# Tuning a nanobody against a Planctomycetota carrier domain

The starting design is a nanobody that sits against a carrier domain-containing protein from Planctomycetota, mainly through its CDR3 loop.

Target sequence: MVRAFLRSPIEGEPLSISRTQVIDAIREIIRTDLKFSGIELGEELELVGGGLSLDSLDLLMLVTGIEKRFGHKISTKLLNRETMGSIGSFADFAHRELEALKS

Starting nanobody: QVQLVESGGGLVQAGGSLRLSCAASRSGVFFESMGWYRQAPGKQRELVADISRDGSTNYADSVKGRFTIARDNAKNTAYLQMNSLKPEDTAVYYCNAIQSLFFPIELWGQGTQVTVSS

Residues are numbered sequentially along each chain, with no antibody scheme. All structures and binding outcomes here are predictions from modeled complexes, not measurements.

In CDR3, Leu101, Phe102, Phe103 and Ile105 cover a largely hydrophobic target surface that includes helical Leu59, Leu60 and Met84 and loop residues Val48 and Leu79. Beside them, Gln99 hydrogen-bonds to the backbone of target Ser56. Arg26 in CDR1 forms salt bridges with target Asp55 and Asp58, which also hydrogen-bond to the backbone of the nanobody's first two residues.

Each mutant alters the nanobody and is compared with the parent sequence, the best design so far.

## Tryptophan in place of Phe102

Problem: What does a larger aromatic ring do in CDR3?

Solution: The mutant is a better predicted binder and becomes the parent sequence. Tryptophan keeps phenylalanine's contacts with target Leu59, Leu60, Thr76 and Leu79 and adds Val63 and Met84, probably filling this hydrophobic patch more fully. Nearby, Gln99 gains a hydrogen bond to target Ser56, while Ile105 shifts from target Val48 and Asp55 toward Ser56 and Leu59.

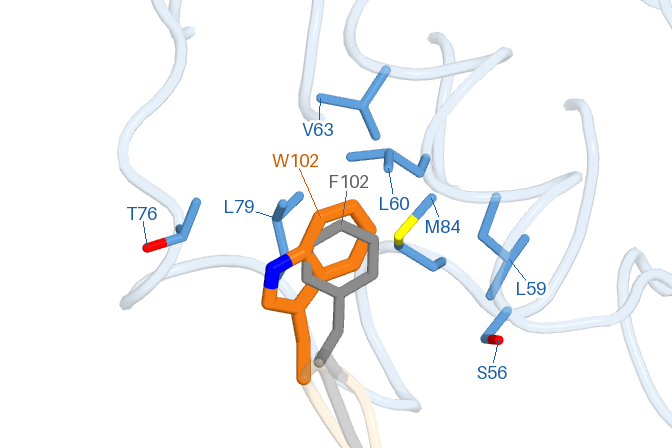
Tryptophan (orange, new) in place of Phe102 (gray, old), with target residues in blue, including Leu59, Val63 and Met84. Here and below, any dashes link polar atoms that lie close in one sampled model; the text follows the consensus of the predictions, so the two can differ.

## Valine in place of Ile105

Problem: Can this CDR3 side chain spare a carbon?

Solution: The mutation is predicted to be deleterious, so Ile105 stays. Isoleucine rests against target Ser56 and Leu59, whereas valine meets only Val48. The shorter side chain apparently cannot reach the helix.

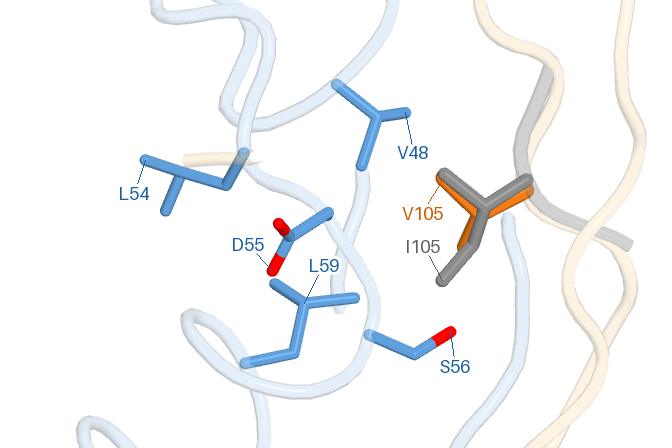
Valine in place of Ile105, with target Val48, Ser56 and Leu59.

## Isoleucine in place of Val29, glutamine in place of Leu101

Problem: How does added bulk in CDR1 combine with added polarity in CDR3?

Solution: This is a far poorer predicted binder, and the parent stands. Val29 grazes target Asp55 and Leu101 lies against Ser56, but the mutant cannot be placed reliably. Losing leucine's nonpolar surface may matter, though either mutation could be responsible.

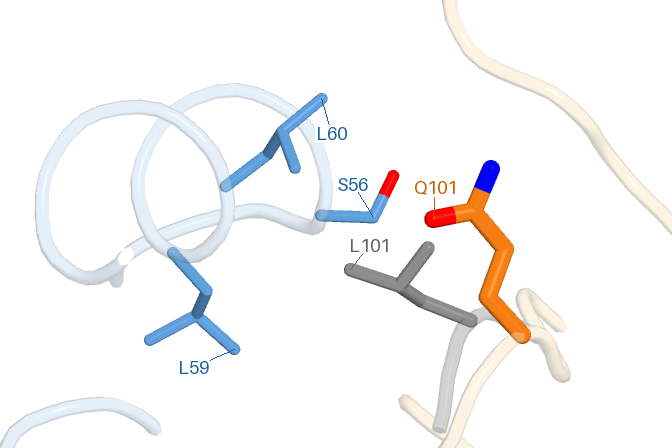
Glutamine in place of Leu101, with target Ser56, Leu59 and Leu60.

## Asparagine in place of Trp102, valine in place of Ile105

Problem: What if both CDR3 side chains shrink?

Solution: The pair is predicted to be strongly deleterious and is dropped. No dependable complex emerges. Small, polar asparagine probably cannot cover tryptophan's patch around target Leu59, Val63 and Met84, and valine is already unfavorable alone.

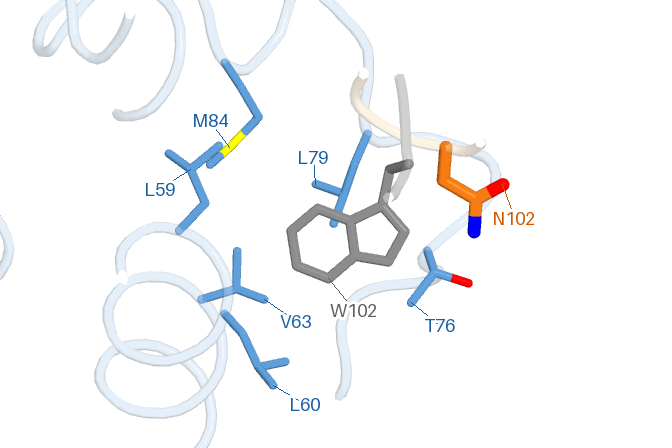
Asparagine in place of Trp102, with target Leu59, Val63 and Met84.

## Aspartate in place of Ile105

Problem: Does a negative charge suit this position?

Solution: Aspartate makes a much poorer predicted binder, so isoleucine remains. The binding mode becomes uncertain. A carboxylate would replace hydrocarbon against target Leu59 and sit near Asp55, plausibly causing both costly burial and repulsion.

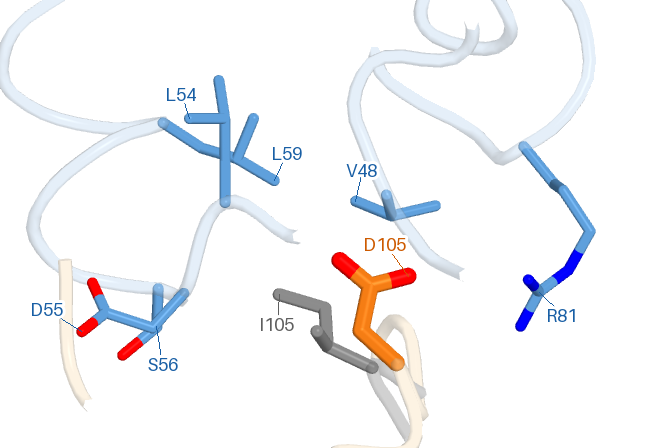
Aspartate in place of Ile105, laid onto the parent's pose, with target Asp55, Ser56 and Leu59.

## Phenylalanine in place of Trp102, arginine in place of Ile105

Problem: How does a positive charge fare beside the original ring?

Solution: The predicted effect is strongly deleterious, and neither mutation is kept. The model finds no convincing placement. The starting design docks with Phe102, which casts suspicion on arginine, a long, charged substitute for isoleucine against target Leu59.

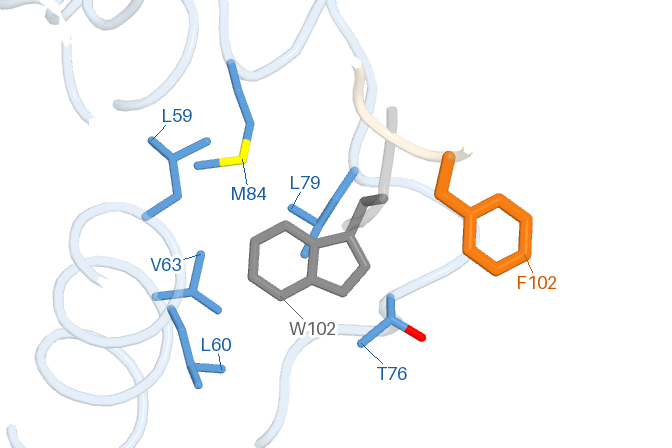
Phenylalanine in place of Trp102, laid onto the parent's pose, with target Leu59, Val63 and Met84.

## Serine in place of Trp102, histidine in place of Phe103

Problem: Can polar residues stand in for the aromatic pair?

Solution: The mutant is a far poorer predicted binder and is set aside. In the parent, Phe103 touches target Leu59, Leu79, Asn80, Arg81 and Met84, continuing the surface that Trp102 covers. Changing both leaves no reliable complex, probably because too much hydrophobic packing disappears.

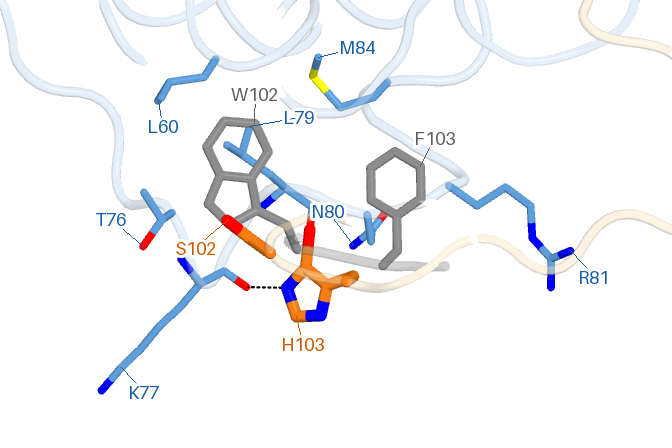
Serine in place of Trp102 and histidine in place of Phe103, with target Leu60, Leu79 and Met84.

## Tyrosine in place of Phe103, valine in place of Ile105

Problem: What comes of two conservative CDR3 mutations?

Solution: Together they are predicted to be highly deleterious, leaving the parent unchanged. Both original residues touch target Leu59, and the mutant has no trustworthy pose. Valine alone still docks, hinting that tyrosine contributes.

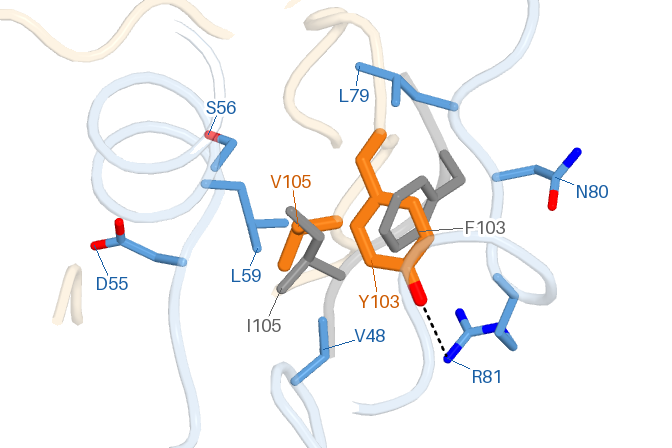
Tyrosine in place of Phe103 and valine in place of Ile105, with target Val48, Leu59 and Arg81.

## Tyrosine in place of Phe103

Problem: What does the added hydroxyl do alone?

Solution: It yields a much poorer predicted binder, so Phe103 stays. This mutation is enough to unsettle the modeled complex. The space by target Leu59, Leu79 and Met84 may offer a hydroxyl neither room nor a hydrogen-bond partner.

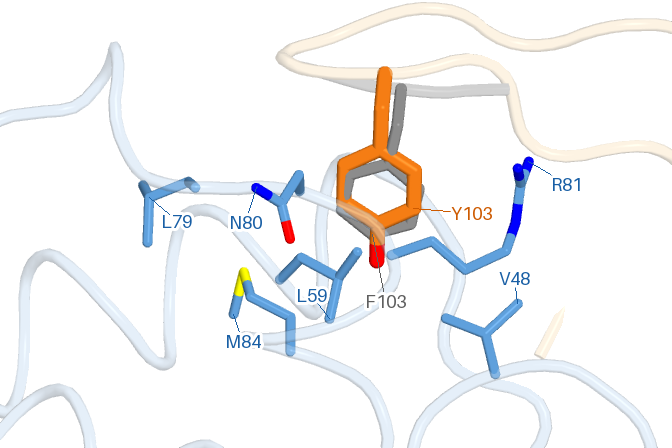
Tyrosine in place of Phe103, with target Leu59, Leu79 and Met84.

## Isoleucine in place of Leu107

Problem: Does branching matter late in CDR3?

Solution: The mutation is predicted to be neutral and is not adopted. Neither side chain keeps a consistent contact with the target, which may explain the indifference.

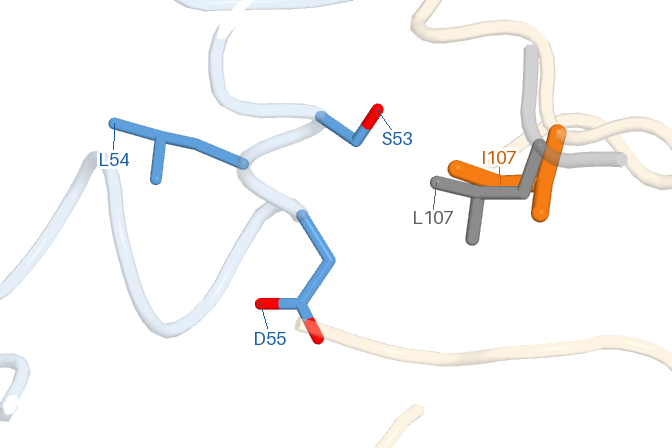
Isoleucine in place of Leu107, with target Ser53, Leu54 and Asp55.

## Alanine in place of Ser100, phenylalanine in place of Trp102

Problem: What happens when CDR3 loses a hydroxyl and returns to the smaller ring?

Solution: The result is a poorer predicted binder, and the parent is retained. Ser100 has no lasting contact, and alanine only brushes target Ser56. Phenylalanine gives up target Val63 and Met84, Gln99 loses its extra hydrogen bond, and Ile105 slides back. This mirrors the first mutant, suggesting that the ring is the main cause.

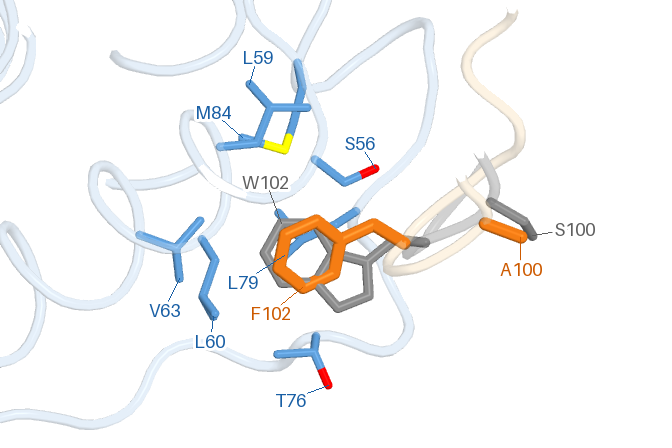
Alanine in place of Ser100 and phenylalanine in place of Trp102, with target Ser56, Val63 and Met84.

## Histidine in place of Gln99, asparagine in place of Leu107

Problem: How do these mutations on either side of CDR3's hydrophobic stretch fare?

Solution: They are predicted to be strongly deleterious and are discarded. No credible pose remains. Histidine may be unable to reproduce Gln99's hydrogen bonds to target Ser56, while Leu107, despite lacking stable target contacts, could support the loop.

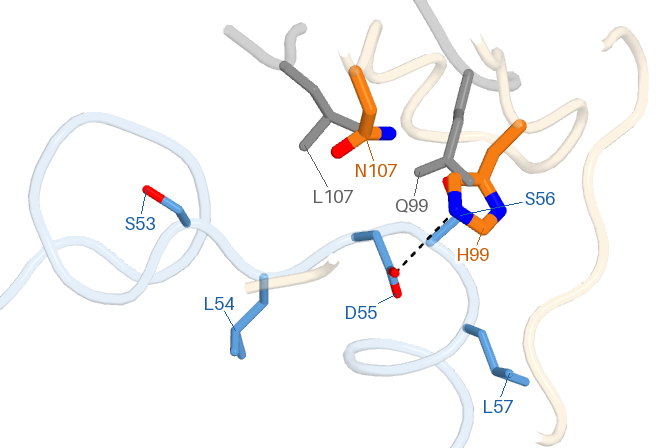
Histidine in place of Gln99 and asparagine in place of Leu107, with target Asp55, Ser56 and Leu57.

## Leucine in place of Val29, asparagine in place of Glu106

Problem: What follows from a longer CDR1 side chain and one less charge in CDR3?

Solution: The combination is predicted to be beneficial and becomes the parent sequence. Leucine settles against target Asp55, which valine only grazes. Asn106 lightly touches target Gly49, where glutamate has no regular contact. Gln1 also gains a hydrogen bond to the backbone of target Leu52, and Ile105 regains Val48. Closer packing or less repulsion from the target's aspartates could help, but the mutations are not tested separately.

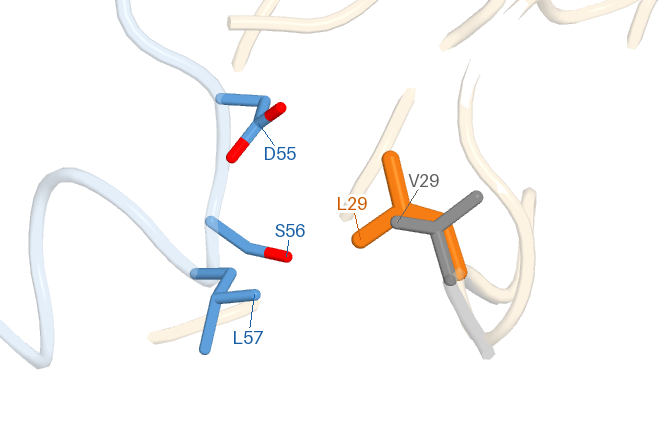
Leucine in place of Val29, with target Asp55, Ser56 and Leu57.

## Isoleucine in place of Leu101, tyrosine in place of Trp102

Problem: Do related side chains serve as well here?

Solution: This mutant is a poorer predicted binder and is not carried forward. Yet tyrosine touches the same target residues as tryptophan, isoleucine adds Leu59 and Leu60 to its Ser56 contact, and Leu29 reaches Leu57. Gln1 loses its bond to target Leu52, but the contacts do not clearly explain the result.

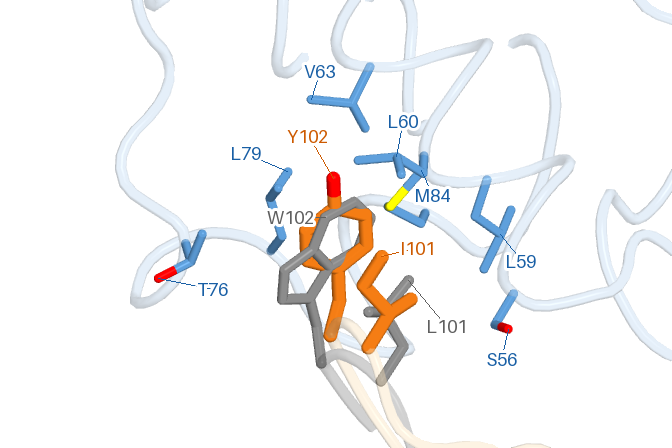
Isoleucine in place of Leu101 and tyrosine in place of Trp102, with target Ser56, Leu59 and Leu60.

## Tyrosine in place of Ile105

Problem: Is there room for a ring here?

Solution: Tyrosine is predicted to be severely deleterious, so Ile105 stays. The model cannot settle on a complex. Isoleucine fits among target Val48, Ser56 and Leu59, a space that may be too tight for a polar-tipped ring.

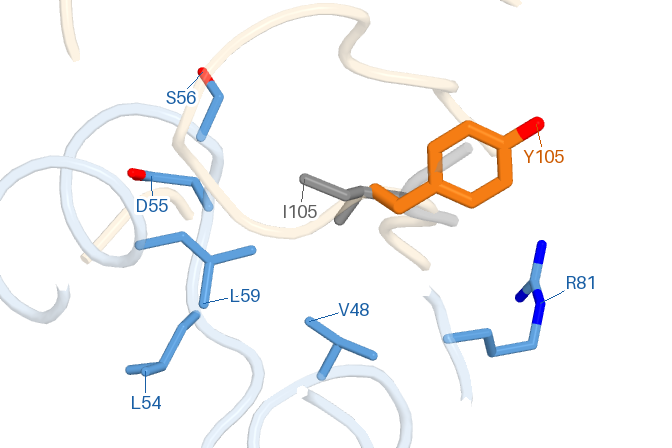
Tyrosine in place of Ile105, laid onto the parent's pose, with target Val48, Ser56 and Leu59.

## Asparagine in place of Trp102, leucine in place of Ile105

Problem: How does asparagine fare alongside an isomer of isoleucine?

Solution: The mutant is a far poorer predicted binder, and the parent holds. Its placement is unresolved, as with the earlier Asn102 mutant. Losing tryptophan's broad packing is the likely cause, though leucine's own effect is unknown.

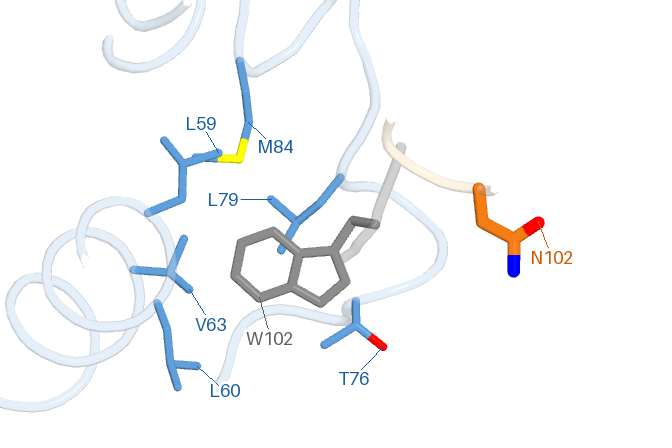
Asparagine in place of Trp102, laid onto the parent's pose, with target Leu59, Val63 and Met84.

## Methionine in place of Leu29, serine in place of Pro104

Problem: What does more flexibility in both loops do?

Solution: It is predicted to be highly deleterious, and both mutations are dropped. Leu29 lies against target Asp55 and Pro104 skims Arg81, but the mutant has no dependable pose. These modest contacts do not explain so large a loss.

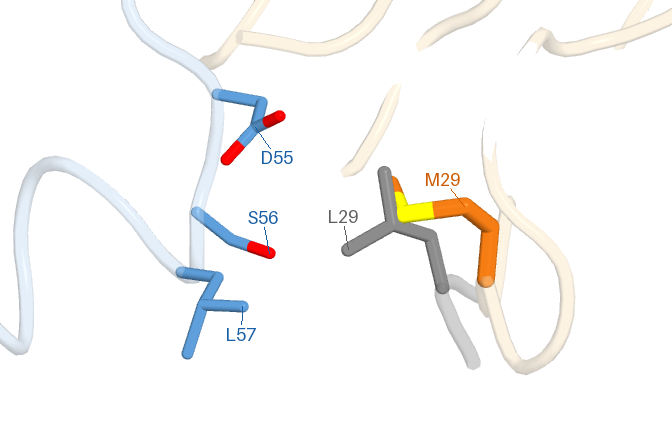
Methionine in place of Leu29, laid onto the parent's pose, with target Asp55, Ser56 and Leu57.

## Glutamate in place of Gln99, glutamate in place of Pro104

Problem: How does the interface respond to two acidic CDR3 residues?

Solution: The mutant is a better predicted binder and becomes the parent sequence. Glu99 preserves glutamine's hydrogen bonds to target Ser56. Glu104 hydrogen-bonds through its backbone to target Arg81, which proline only skims in the parent. Leu29 gains target Leu57, while Ile105 loses Val48. Attraction between Glu104 and Arg81 may help, but no salt bridge appears, and neither mutation can take sole credit.

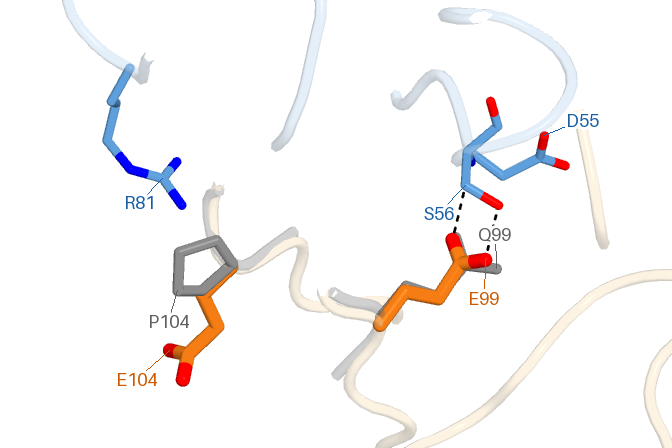
Glutamate in place of both Gln99 and Pro104, with target Asp55, Ser56 and Arg81.

## What this target wants

The best design carries Leu29, Glu99, Trp102, Glu104 and Asn106. It is a far better predicted binder than the start, although confidence in its modeled interface is only moderate.

Final nanobody: QVQLVESGGGLVQAGGSLRLSCAASRSGLFFESMGWYRQAPGKQRELVADISRDGSTNYADSVKGRFTIARDNAKNTAYLQMNSLKPEDTAVYYCNAIESLWFEINLWGQGTQVTVSS

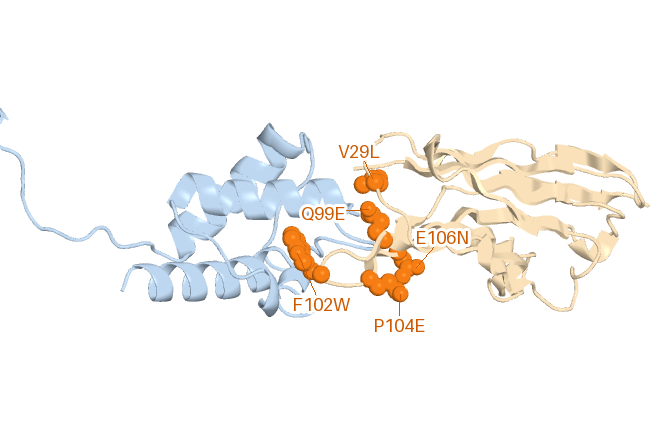
The final complex, with the target in pale blue, the nanobody in pale orange and side chains that differ from the start as orange spheres.

The predictions favor a hydrophobic CDR3 core around target Leu59: tryptophan at 102 to reach Val63 and Met84, phenylalanine at 103, and isoleucine at 105, with leucine retained at 101.

At the rim, they favor glutamate or glutamine at 99 to hydrogen-bond with target Ser56. Leu29 by target Asp55, Glu104 by target Arg81 and Asn106 are supported only as parts of paired mutations. Gln1, Val2 and Arg26 continue to engage target Asp55 and Asp58, but are never varied.

The predictions argue against small polar residues at 102, a hydroxyl on the ring at 103, and shorter, charged or aromatic side chains at 105. Charge appears to suit the edge of this interface, while its center calls for closely fitted nonpolar side chains.